A tryptophan on a strand, with leucine and valine neighbours and several basic side chains nearby, marked this site on a DUF5666 domain-containing protein from Armatimonadota. The binder was a helical miniprotein of 81 residues.

Target sequence: MKLGWAIAMLLGLASLMSAKTLVAQAKIVGVDARGFDLRVGTETLRAEDGVKCRFWRNFERSDRTAFASGDEVVVRLDIGSEPADLREMAEEKTGEWLAQIRSKPQECVVEKIENGDMAVVLAEGRKFTYRVSDKSEIQLKGRTDAKLHHLEKGAKVWVKGRLLPTLDTWVVLISDQPLEDPDEKKPAKKPDTPERTKSAIPALPNSGKLEAKFLACLLTLSMIDVVSGSKTFHITFTRETKFVMQGKSVSPNQVPKGTDCVITYKRDSQGRIIASKVEFFPPRGIETEHGTFNRRLY

Starting binder: SSLKDMYLEKIENFIEKGNYKDAAEGLLQVAKYDKETAKEIYEELIFELSDEQMEKLLDNVLELGKKKGLFKSFEEIEKYF

Co-folded model of the target and the binder:
């Protein structure tokens, strides 16, 4: 009674807070063409799979036809709808294996790296594919600036992954030496991105006017981009910035790319270029001489 | 690049304030004008955000992407970037 009410309240609250993922052990108690009836603890709930649902059995990808009533599974559900949206289902042992791969360092052999995918052979010959980026941290003995292309096929490595809501597992760290259990002291957070460049200081005076051509407006970021000469400048604007064309206020998100402009600006204490005014100059019309009142544009 | 860093700073400021809706909108606006820079930002955020922060960000990206007709599922977000 009160527990059922609490569960209903939780499900209702999850609806109000957007889609919420629930990961749970369950038993399949019914299967039909649209989905599954799942016993989770003492409750039964309905979950429906779509064409994007991922199924796993015997430590590999599978499909819904491999599952039947009576099966013990691990499920990933989006509970922001009714019935719940089944995102992933795995046989219980396979689900436990996936949880390890997604949360703990893995010793593996690199099989192939191609198009942002790193296929590996894990312990006991099991295969898995990670997503990988040039931004993944790479630690190779004897290198101070190791990059992804320094990894050879067949290399023995230790990989720490991170699961995203997209169900992709991205490589956070690759090492050619054993990785310690994060030991619950905060895993070495990515070192403060000390090389994240702060060299975005443009070669402009601290204040003045900039003659440029308009490139884009990113309203949500309160920025416009302009080009002057061969340089692109990233201009911050505020509620107080005046955008004018032909003496009238305009919205910068409606200004065509390539429109001539003059930006009145000053730098803030962080070196950002802050516009107080942006005046736009539309291209001049061209009138032909044919008809009654044309003149040449020169 | 410095273009990426300026956009990323503003998106991170929204995230620090708990404003994941505007962070997601900003990321999608970058993607509309400069898809390669948006991809770089997306990947940087993968390595900087906590699991909770990334989940909230992607929930809002999905919601906004559905409204804009860009994608219909989390799985399509990776293909978009």
């Amino acid at each position: 009674m009160k527990l059922g009410w609490a569960i209903a309240m939780l499900l209702g609250l999850a609806s109000l807070m957007s889609a919420k993922t629930l990961v749970a052990q369950a038993k399949i108690v019914g299967v039909d063409a649209r989905g599954f009836d799942l016993r989770v603890g003492t409750e039964t709930l309905r979950a429906e799979d779509g064409v994007k649902c991922r199924f796993w059995r015997n430590f590999e990808r599978s499909d819904r036809t491999a599952f039947a009533s009576g099966d013990e599974v691990v499920v990933r559900l989006d509970i922001g709808s009714e019935p719940a949206d089944l995102r992933e289902m795995a046989e219980e042992k396979t689900g436990e294996w996936l949880a390890q791969i997604r949360s703990k360092p893995q010793e593996c052999v690199v099989e192939k790296i191609e198009n942002g995918d790193m296929a590996v052979v894990l312990a006991e010959g099991r295969k898995f594919t990670y997503r990988v980026s040039d931004k993944s941290e790479i630690q190779l003995k004897g290198r101070t600036d190791a990059k992804l292309h320094h990894l050879e096929k067949g290399a023995k490595v230790w990989v720490k992954g991170r699961l995203l809501p997209t169900l992709d597992t991205w490589v956070v760290l690759i090492s050619d030496q054993p990785l310690e259990d994060p030991d619950e002291k905060k895993p070495a957070k990515k070192p403060d991105t000390p090389e994240r460049t702060k060299s975005a200081i443009p070669a402009l005076p601290n204040s003045g006017k900039l003659e440029a051509k308009f490139l884009a407006c990113l309203l949500t970021l309160s920025m416009i981009d302009v080009v002057s000469g061969s340089k692109t400048f990233h201009i911050t604007f505020t509620r107080e910035t005046k955008f004018v064309m032909q003496g009238k206020s305009v919205s910068p998100n409606q200004v065509p790319k390539g429109t001539d402009c003059v930006i009145t600006y000053k730098r803030d204490s962080q070196g950002r270029i802050i516009a107080s005014k942006v005046e736009f100059f539309p291209p001049r019309g061209i009138e032909t001489e044919h008809g009654t009142f044309n003149r040449r544009l020169y | 690049s410095s273009l990426k860093d300026m956009y990323l700073e503003k998106i991170e400021n929204f995230i620090e304030k708990g404003n994941y809706k505007d962070a997601a909108e900003g990321l999608l606006q970058v993607a509309k004008y400069d898809k390669e820079t948006a991809k770089e930002i997306y990947e940087e955020l993968i390595f900087e955000l906590s699991d909770e922060q990334m989940e909230k960000l992607l929930d809002n990206v999905l919601e906004l992407g559905k409204k804009k007709g860009l994608f219909k599922s989390f799985e399509e977000i990776e293909k978009y970037f």

All structures and outcomes were computational, with binding predicted from modelled interfaces rather than measured. Each step made substitutions in the best binder so far, called the reference, and was compared with it.

In the first step, our model estimated that tyrosine 42 to arginine with leucine 57 to phenylalanine greatly diminished binding. Tyr42, in helix 3, had only grazed the target's Leu164 and Thr166, and Leu57 had no stable contact. The variant could not be placed reliably, and such sparse contacts did not explain why.

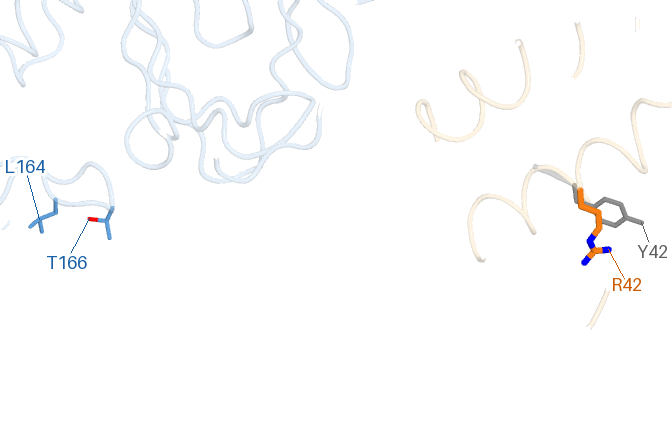
Tyrosine 42 to arginine near the target's Leu164 and Thr166, with the old side chain gray, the new one orange and target residues blue. Dashes in these pictures mark polar contacts in a single prediction; the text counts only contacts that most of the models share.

Once glutamate 44 to lysine and phenylalanine 47 to glutamate were introduced, the binder was predicted to be much weaker, with no dependable pose. Phe47, in helix 3, had rested against the target's Ser133, Lys135, Ser136, Val171 and Val172. A carboxylate probably suited this partly nonpolar surface poorly, while Lys44 may have repelled the target's Lys135 and Arg196.

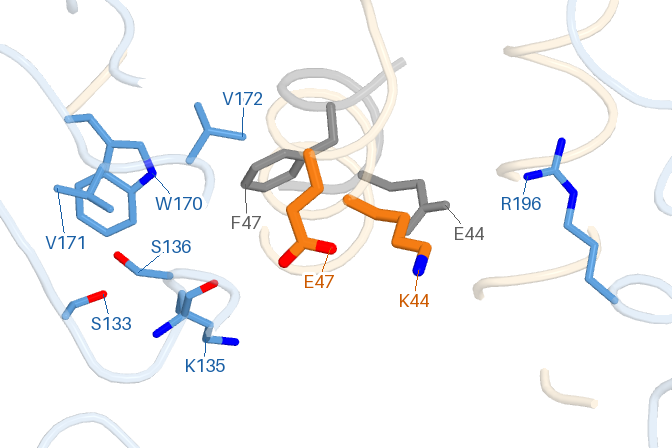
Phenylalanine 47 to glutamate and glutamate 44 to lysine near the target's Lys135, Trp170 and Arg196.

Introducing glutamate 44 to glutamine, phenylalanine 47 to serine and glutamate 48 to glutamine gave a steep predicted decline in binding. No convincing complex formed. The ring at 47 was gone again, as was the charge that let Glu48 form a salt bridge with the target's Arg196; either loss could have mattered.

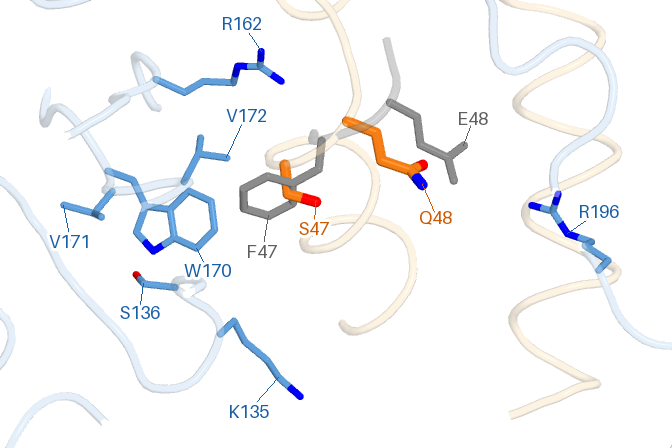
Phenylalanine 47 to serine and glutamate 48 to glutamine near the target's Trp170, Val171 and Arg196.

Next to the reference, the variant with only tyrosine 42 to arginine was predicted to bind far worse. Its placement was again uncertain, and in this background arginine was enough to cause the drop without any change at 57.

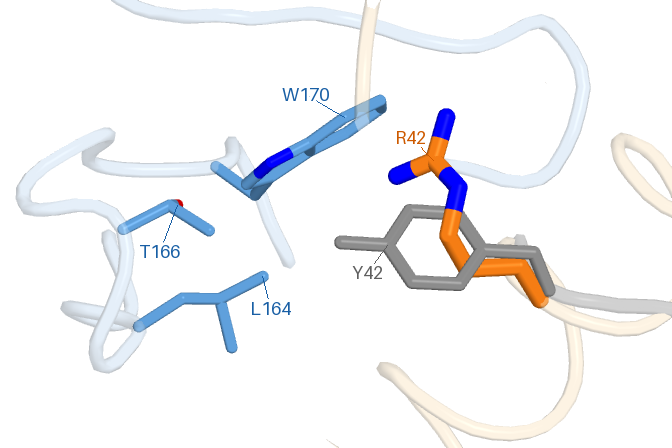
Tyrosine 42 to arginine, laid onto the earlier pose near the target's Leu164, Thr166 and Trp170.

With glutamine 29 to lysine and isoleucine 77 to methionine in place, the target was engaged far worse in the model, and no reliable pose emerged. Gln29, in helix 2, had hydrogen-bonded to the target's Thr220 and to the backbone of Leu219 and Thr220, whereas Ile77 made no lasting contact. Lysine cannot accept hydrogen bonds through its charged side chain, which may have broken this network.

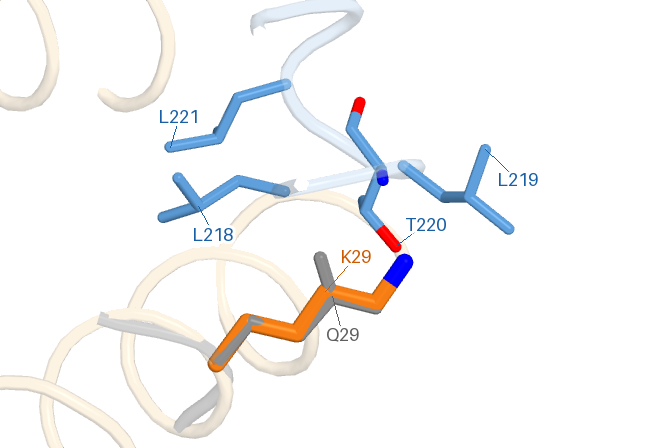
Glutamine 29 to lysine, laid onto the earlier pose beside the target's Leu218 to Leu221.

Our model estimated that leucine 3 to aspartate, methionine 6 to tyrosine and glutamate 12 to aspartate, all in helix 1, boosted binding. Asp3 added a hydrogen bond to the target's His234, Tyr6 kept contact with His234 but left Met223, and Asp12 preserved the salt bridge to Arg196. The binder's Phe47 also moved from the target's valines onto Trp170. The new hydrogen bond plausibly helped, though no substitution was isolated. All three were carried forward.

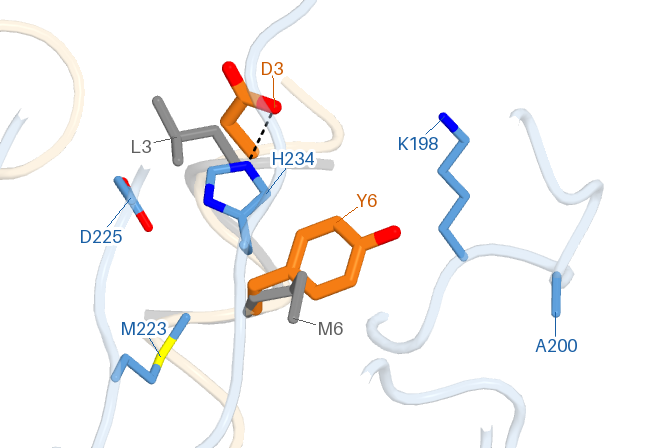
Methionine 6 to tyrosine and leucine 3 to aspartate near the target's Met223 and His234.

Once glutamate 44 to arginine and glutamate 48 to aspartate were introduced, predicted binding became much weaker and the pose unreliable. Glu44 had lain against the target's Lys135, and Glu48 had paired with Arg196. Arginine probably brought like charges together, and the shorter aspartate may have lacked reach.

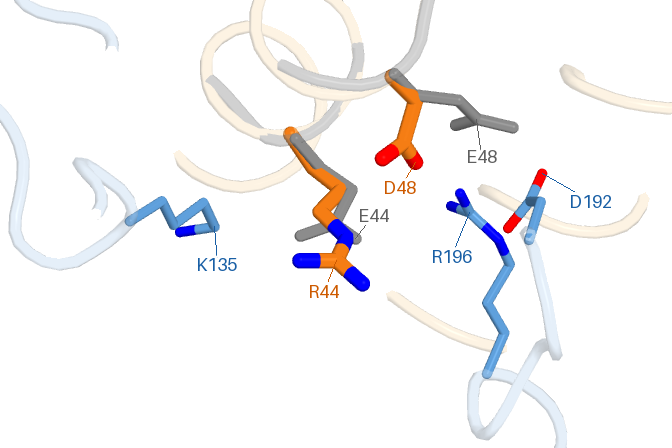
Glutamate 48 to aspartate and glutamate 44 to arginine, laid onto the earlier pose near the target's Lys135 and Arg196.

Introducing isoleucine 46 to arginine and glutamate 78 to aspartate brought a large predicted decline, and the binder shifted. Arg46 kept a backbone hydrogen bond to the target's Arg162 but lost isoleucine's packing against Leu164 and Trp170. Residue 78, in helix 5, moved from the target's Thr166 and Asp168 to Lys135. Losing the hydrophobic contact was a plausible cause.

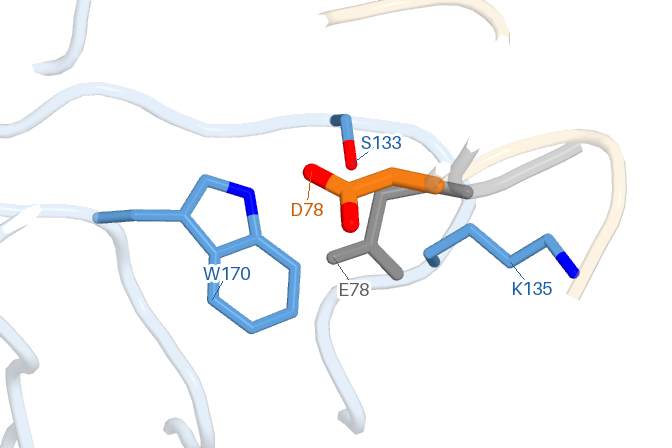
Glutamate 78 to aspartate near the target's Ser133, Lys135 and Trp170, with the old binder laid onto the new pose.

Next to the updated reference, the tyrosine 42 to arginine variant was again predicted to bind far worse. Tyrosine still only brushed the target's Leu164 and Thr166, and arginine gave no trustworthy pose from which to read a cause.

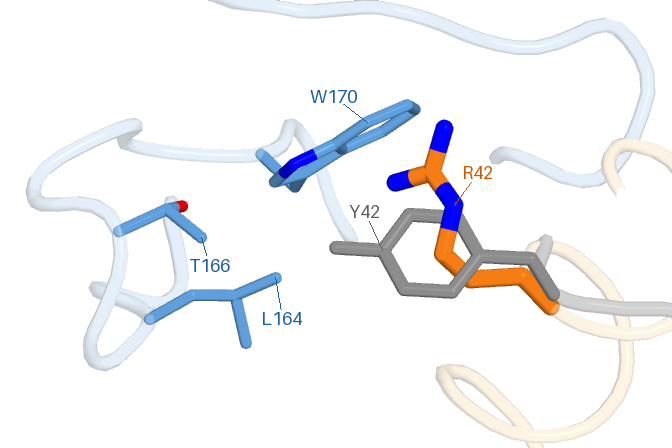
Tyrosine 42 to arginine, overlaid on the earlier pose beside the target's Leu164, Thr166 and Trp170.

With glutamine 29 to glutamate and glutamate 78 to proline in place, the modelled binder engaged the target better. Glu29 kept glutamine's hydrogen bonds and added one to the backbone of the target's Leu221. A carboxylate suits backbone NH groups at the start of a helix, which would also fit the earlier result with lysine. Pro78 gave up a hydrogen bond to the target's Thr166 but still touched it, and removed a negative charge beside Asp168. The binder's Glu55 gained salt bridges to the target's Arg54 and Arg76, while Asp12 lost its own. Both substitutions were kept.

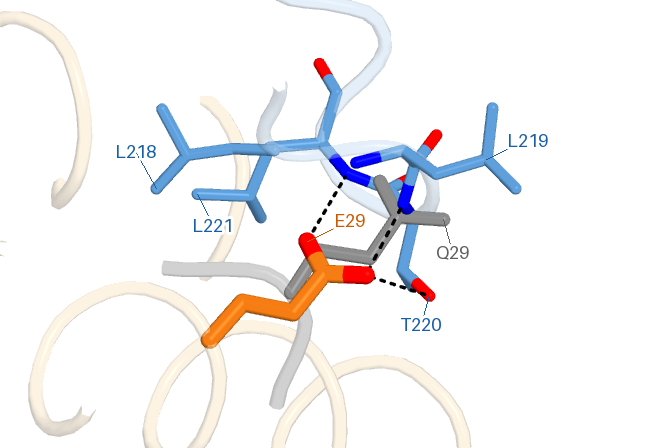
Glutamine 29 to glutamate beside the target's Leu218, Leu219, Thr220 and Leu221.

Our model estimated that tyrosine 7 to aspartate with glutamate 55 to tryptophan sharply diminished binding, leaving no credible pose. Tyr7 had covered the target's Leu218, Leu221 and Met223 and hydrogen-bonded to Asp225, which aspartate would likely repel. Glu55, in helix 4, had paired with the target's Arg54, Arg76 and Arg87, salt bridges that tryptophan cannot make.

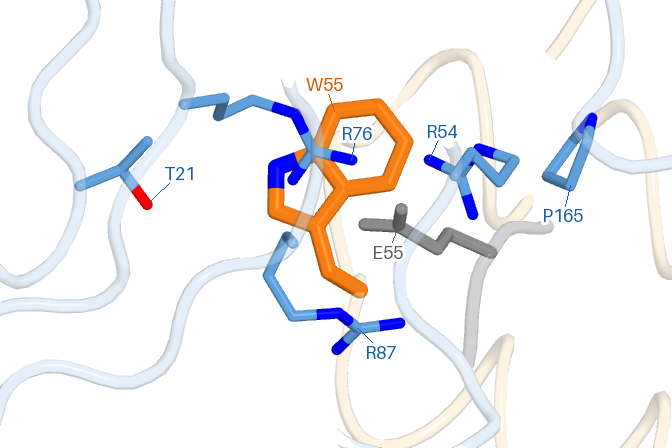
Glutamate 55 to tryptophan, laid onto the earlier pose near the target's Arg54, Arg76 and Arg87.

Once aspartate 5 to glutamate and tyrosine 6 to methionine were introduced, the binder was predicted to be neither tighter nor weaker, and the reference stood. Either acid at 5 only skimmed a target loop around Glu195. Methionine met the target's His234 as tyrosine had, suggesting that this contact did not require a ring.

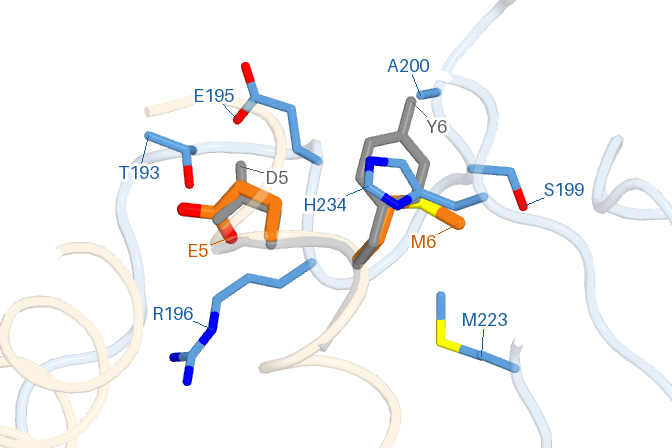
Tyrosine 6 to methionine and aspartate 5 to glutamate near the target's Glu195, Arg196 and His234.

Introducing glutamate 9 to glutamine and phenylalanine 47 to methionine gave a large predicted decline. Gln9 lost the salt bridge to the target's Arg272. Met47 kept contact with the target's Trp170 but not Ser133, Lys135 or Val171, so a flexible chain seemed a poor replacement for the broad ring. The two effects could not be separated.

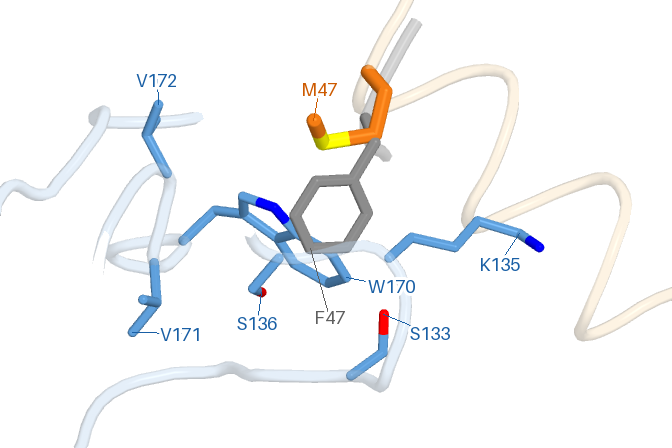
Phenylalanine 47 to methionine among the target's Ser133, Lys135, Trp170 and Val171.

Next to the reference, the variant with lysine 35 to arginine, isoleucine 46 to alanine and glutamate 48 to serine was predicted to bind far worse. The pose moved, with Ser48 meeting the target's Arg162 and Arg35 just reaching Lys190. Ala46 lost both its packing on the target's Leu164 and Trp170 and its backbone bond to Arg162, again suggesting a need for hydrophobic bulk.

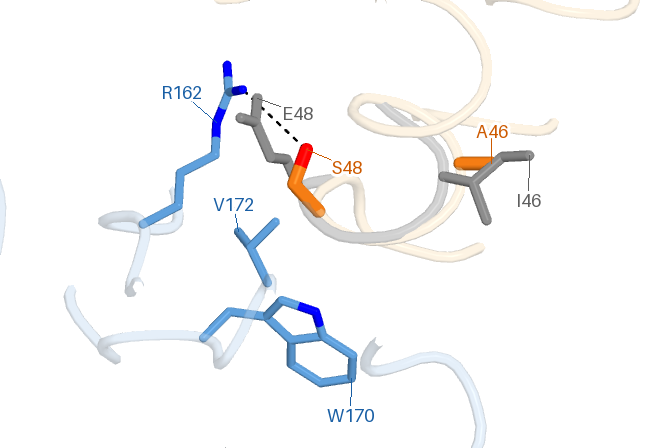
Glutamate 48 to serine and isoleucine 46 to alanine near the target's Arg162, Trp170 and Val172, with the old binder laid onto the new pose.

With lysine 32 to asparagine in place, the target was engaged better in the model, and the substitution was retained. Neither side chain, in helix 2, made a stable target contact, so the cause was unclear. Elsewhere, the binder's Tyr6 reached the target's Lys198, and Leu8 and Asp12 regained Arg196, although Glu29 lost its bond to Leu221.

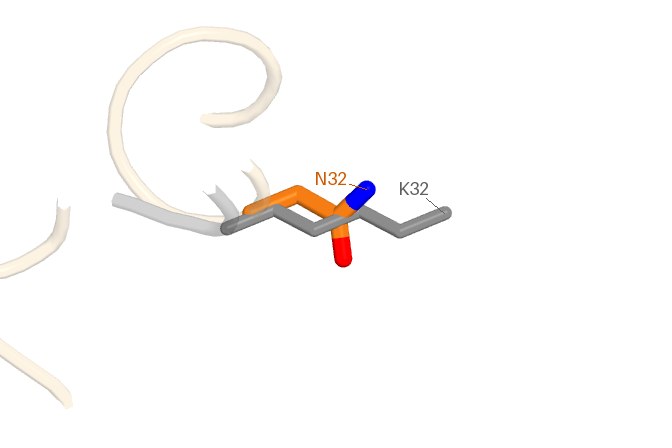
Lysine 32 to asparagine, with no target residue close enough to be drawn.

Our model estimated that tyrosine 6 to tryptophan with tyrosine 42 to arginine boosted binding, and both were kept. The larger Trp6 extended its packing from the target's Lys198 and His234 to Ile201 and Arg272. Arg42 now formed a salt bridge with the target's Asp168. Its earlier poor results therefore seemed to depend on context, perhaps including the acid then at binder position 78, but its own contribution here was not isolated.

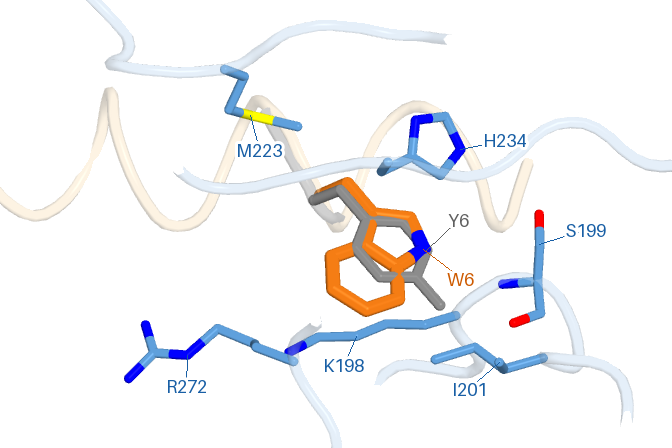
Tyrosine 6 to tryptophan among the target's Lys198, Ile201, His234 and Arg272.

This was the best design, with a confidently modelled interface and far better predicted binding than the start. It carried Asp3, Trp6, Asp12, Glu29, Asn32, Arg42 and Pro78.

Final binder: SSDKDWYLEKIDNFIEKGNYKDAAEGLLEVANYDKETAKEIREELIFELSDEQMEKLLDNVLELGKKKGLFKSFEEIPKYF

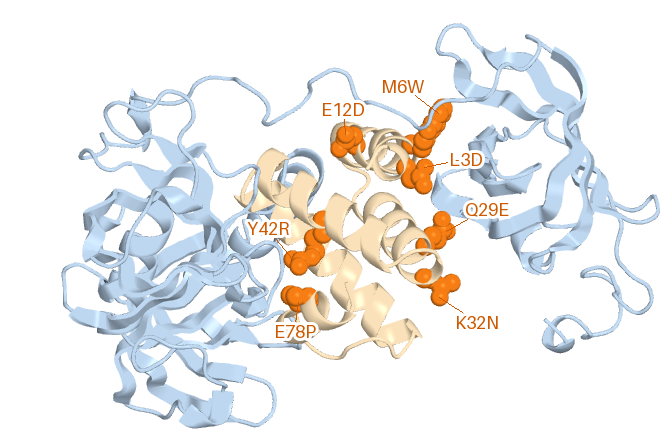
The final complex, with the target pale blue, the binder pale orange and side chains that differ from the start as orange spheres.

The predictions favored hydrophobic anchors in two places: the binder's Ile46 and Phe47 around the target's Trp170, and Tyr7 over Leu218, Leu221 and Met223. They also favored hydrogen-bond acceptors at binder positions 29 and 3, facing the target's Leu219–Thr220 backbone and His234, with room for a large aromatic at 6. Acids at binder positions 9, 12, 44, 48 and 55 matched the target's lysines and arginines, while the target's Asp168 was better faced without an acid at 78.

The predictions disfavored shrinking or charging the anchors, removing those acids, and placing positive charge at 29 or 44, though most of this evidence came from combined substitutions. Arginine at 42 was favored only alongside the later changes.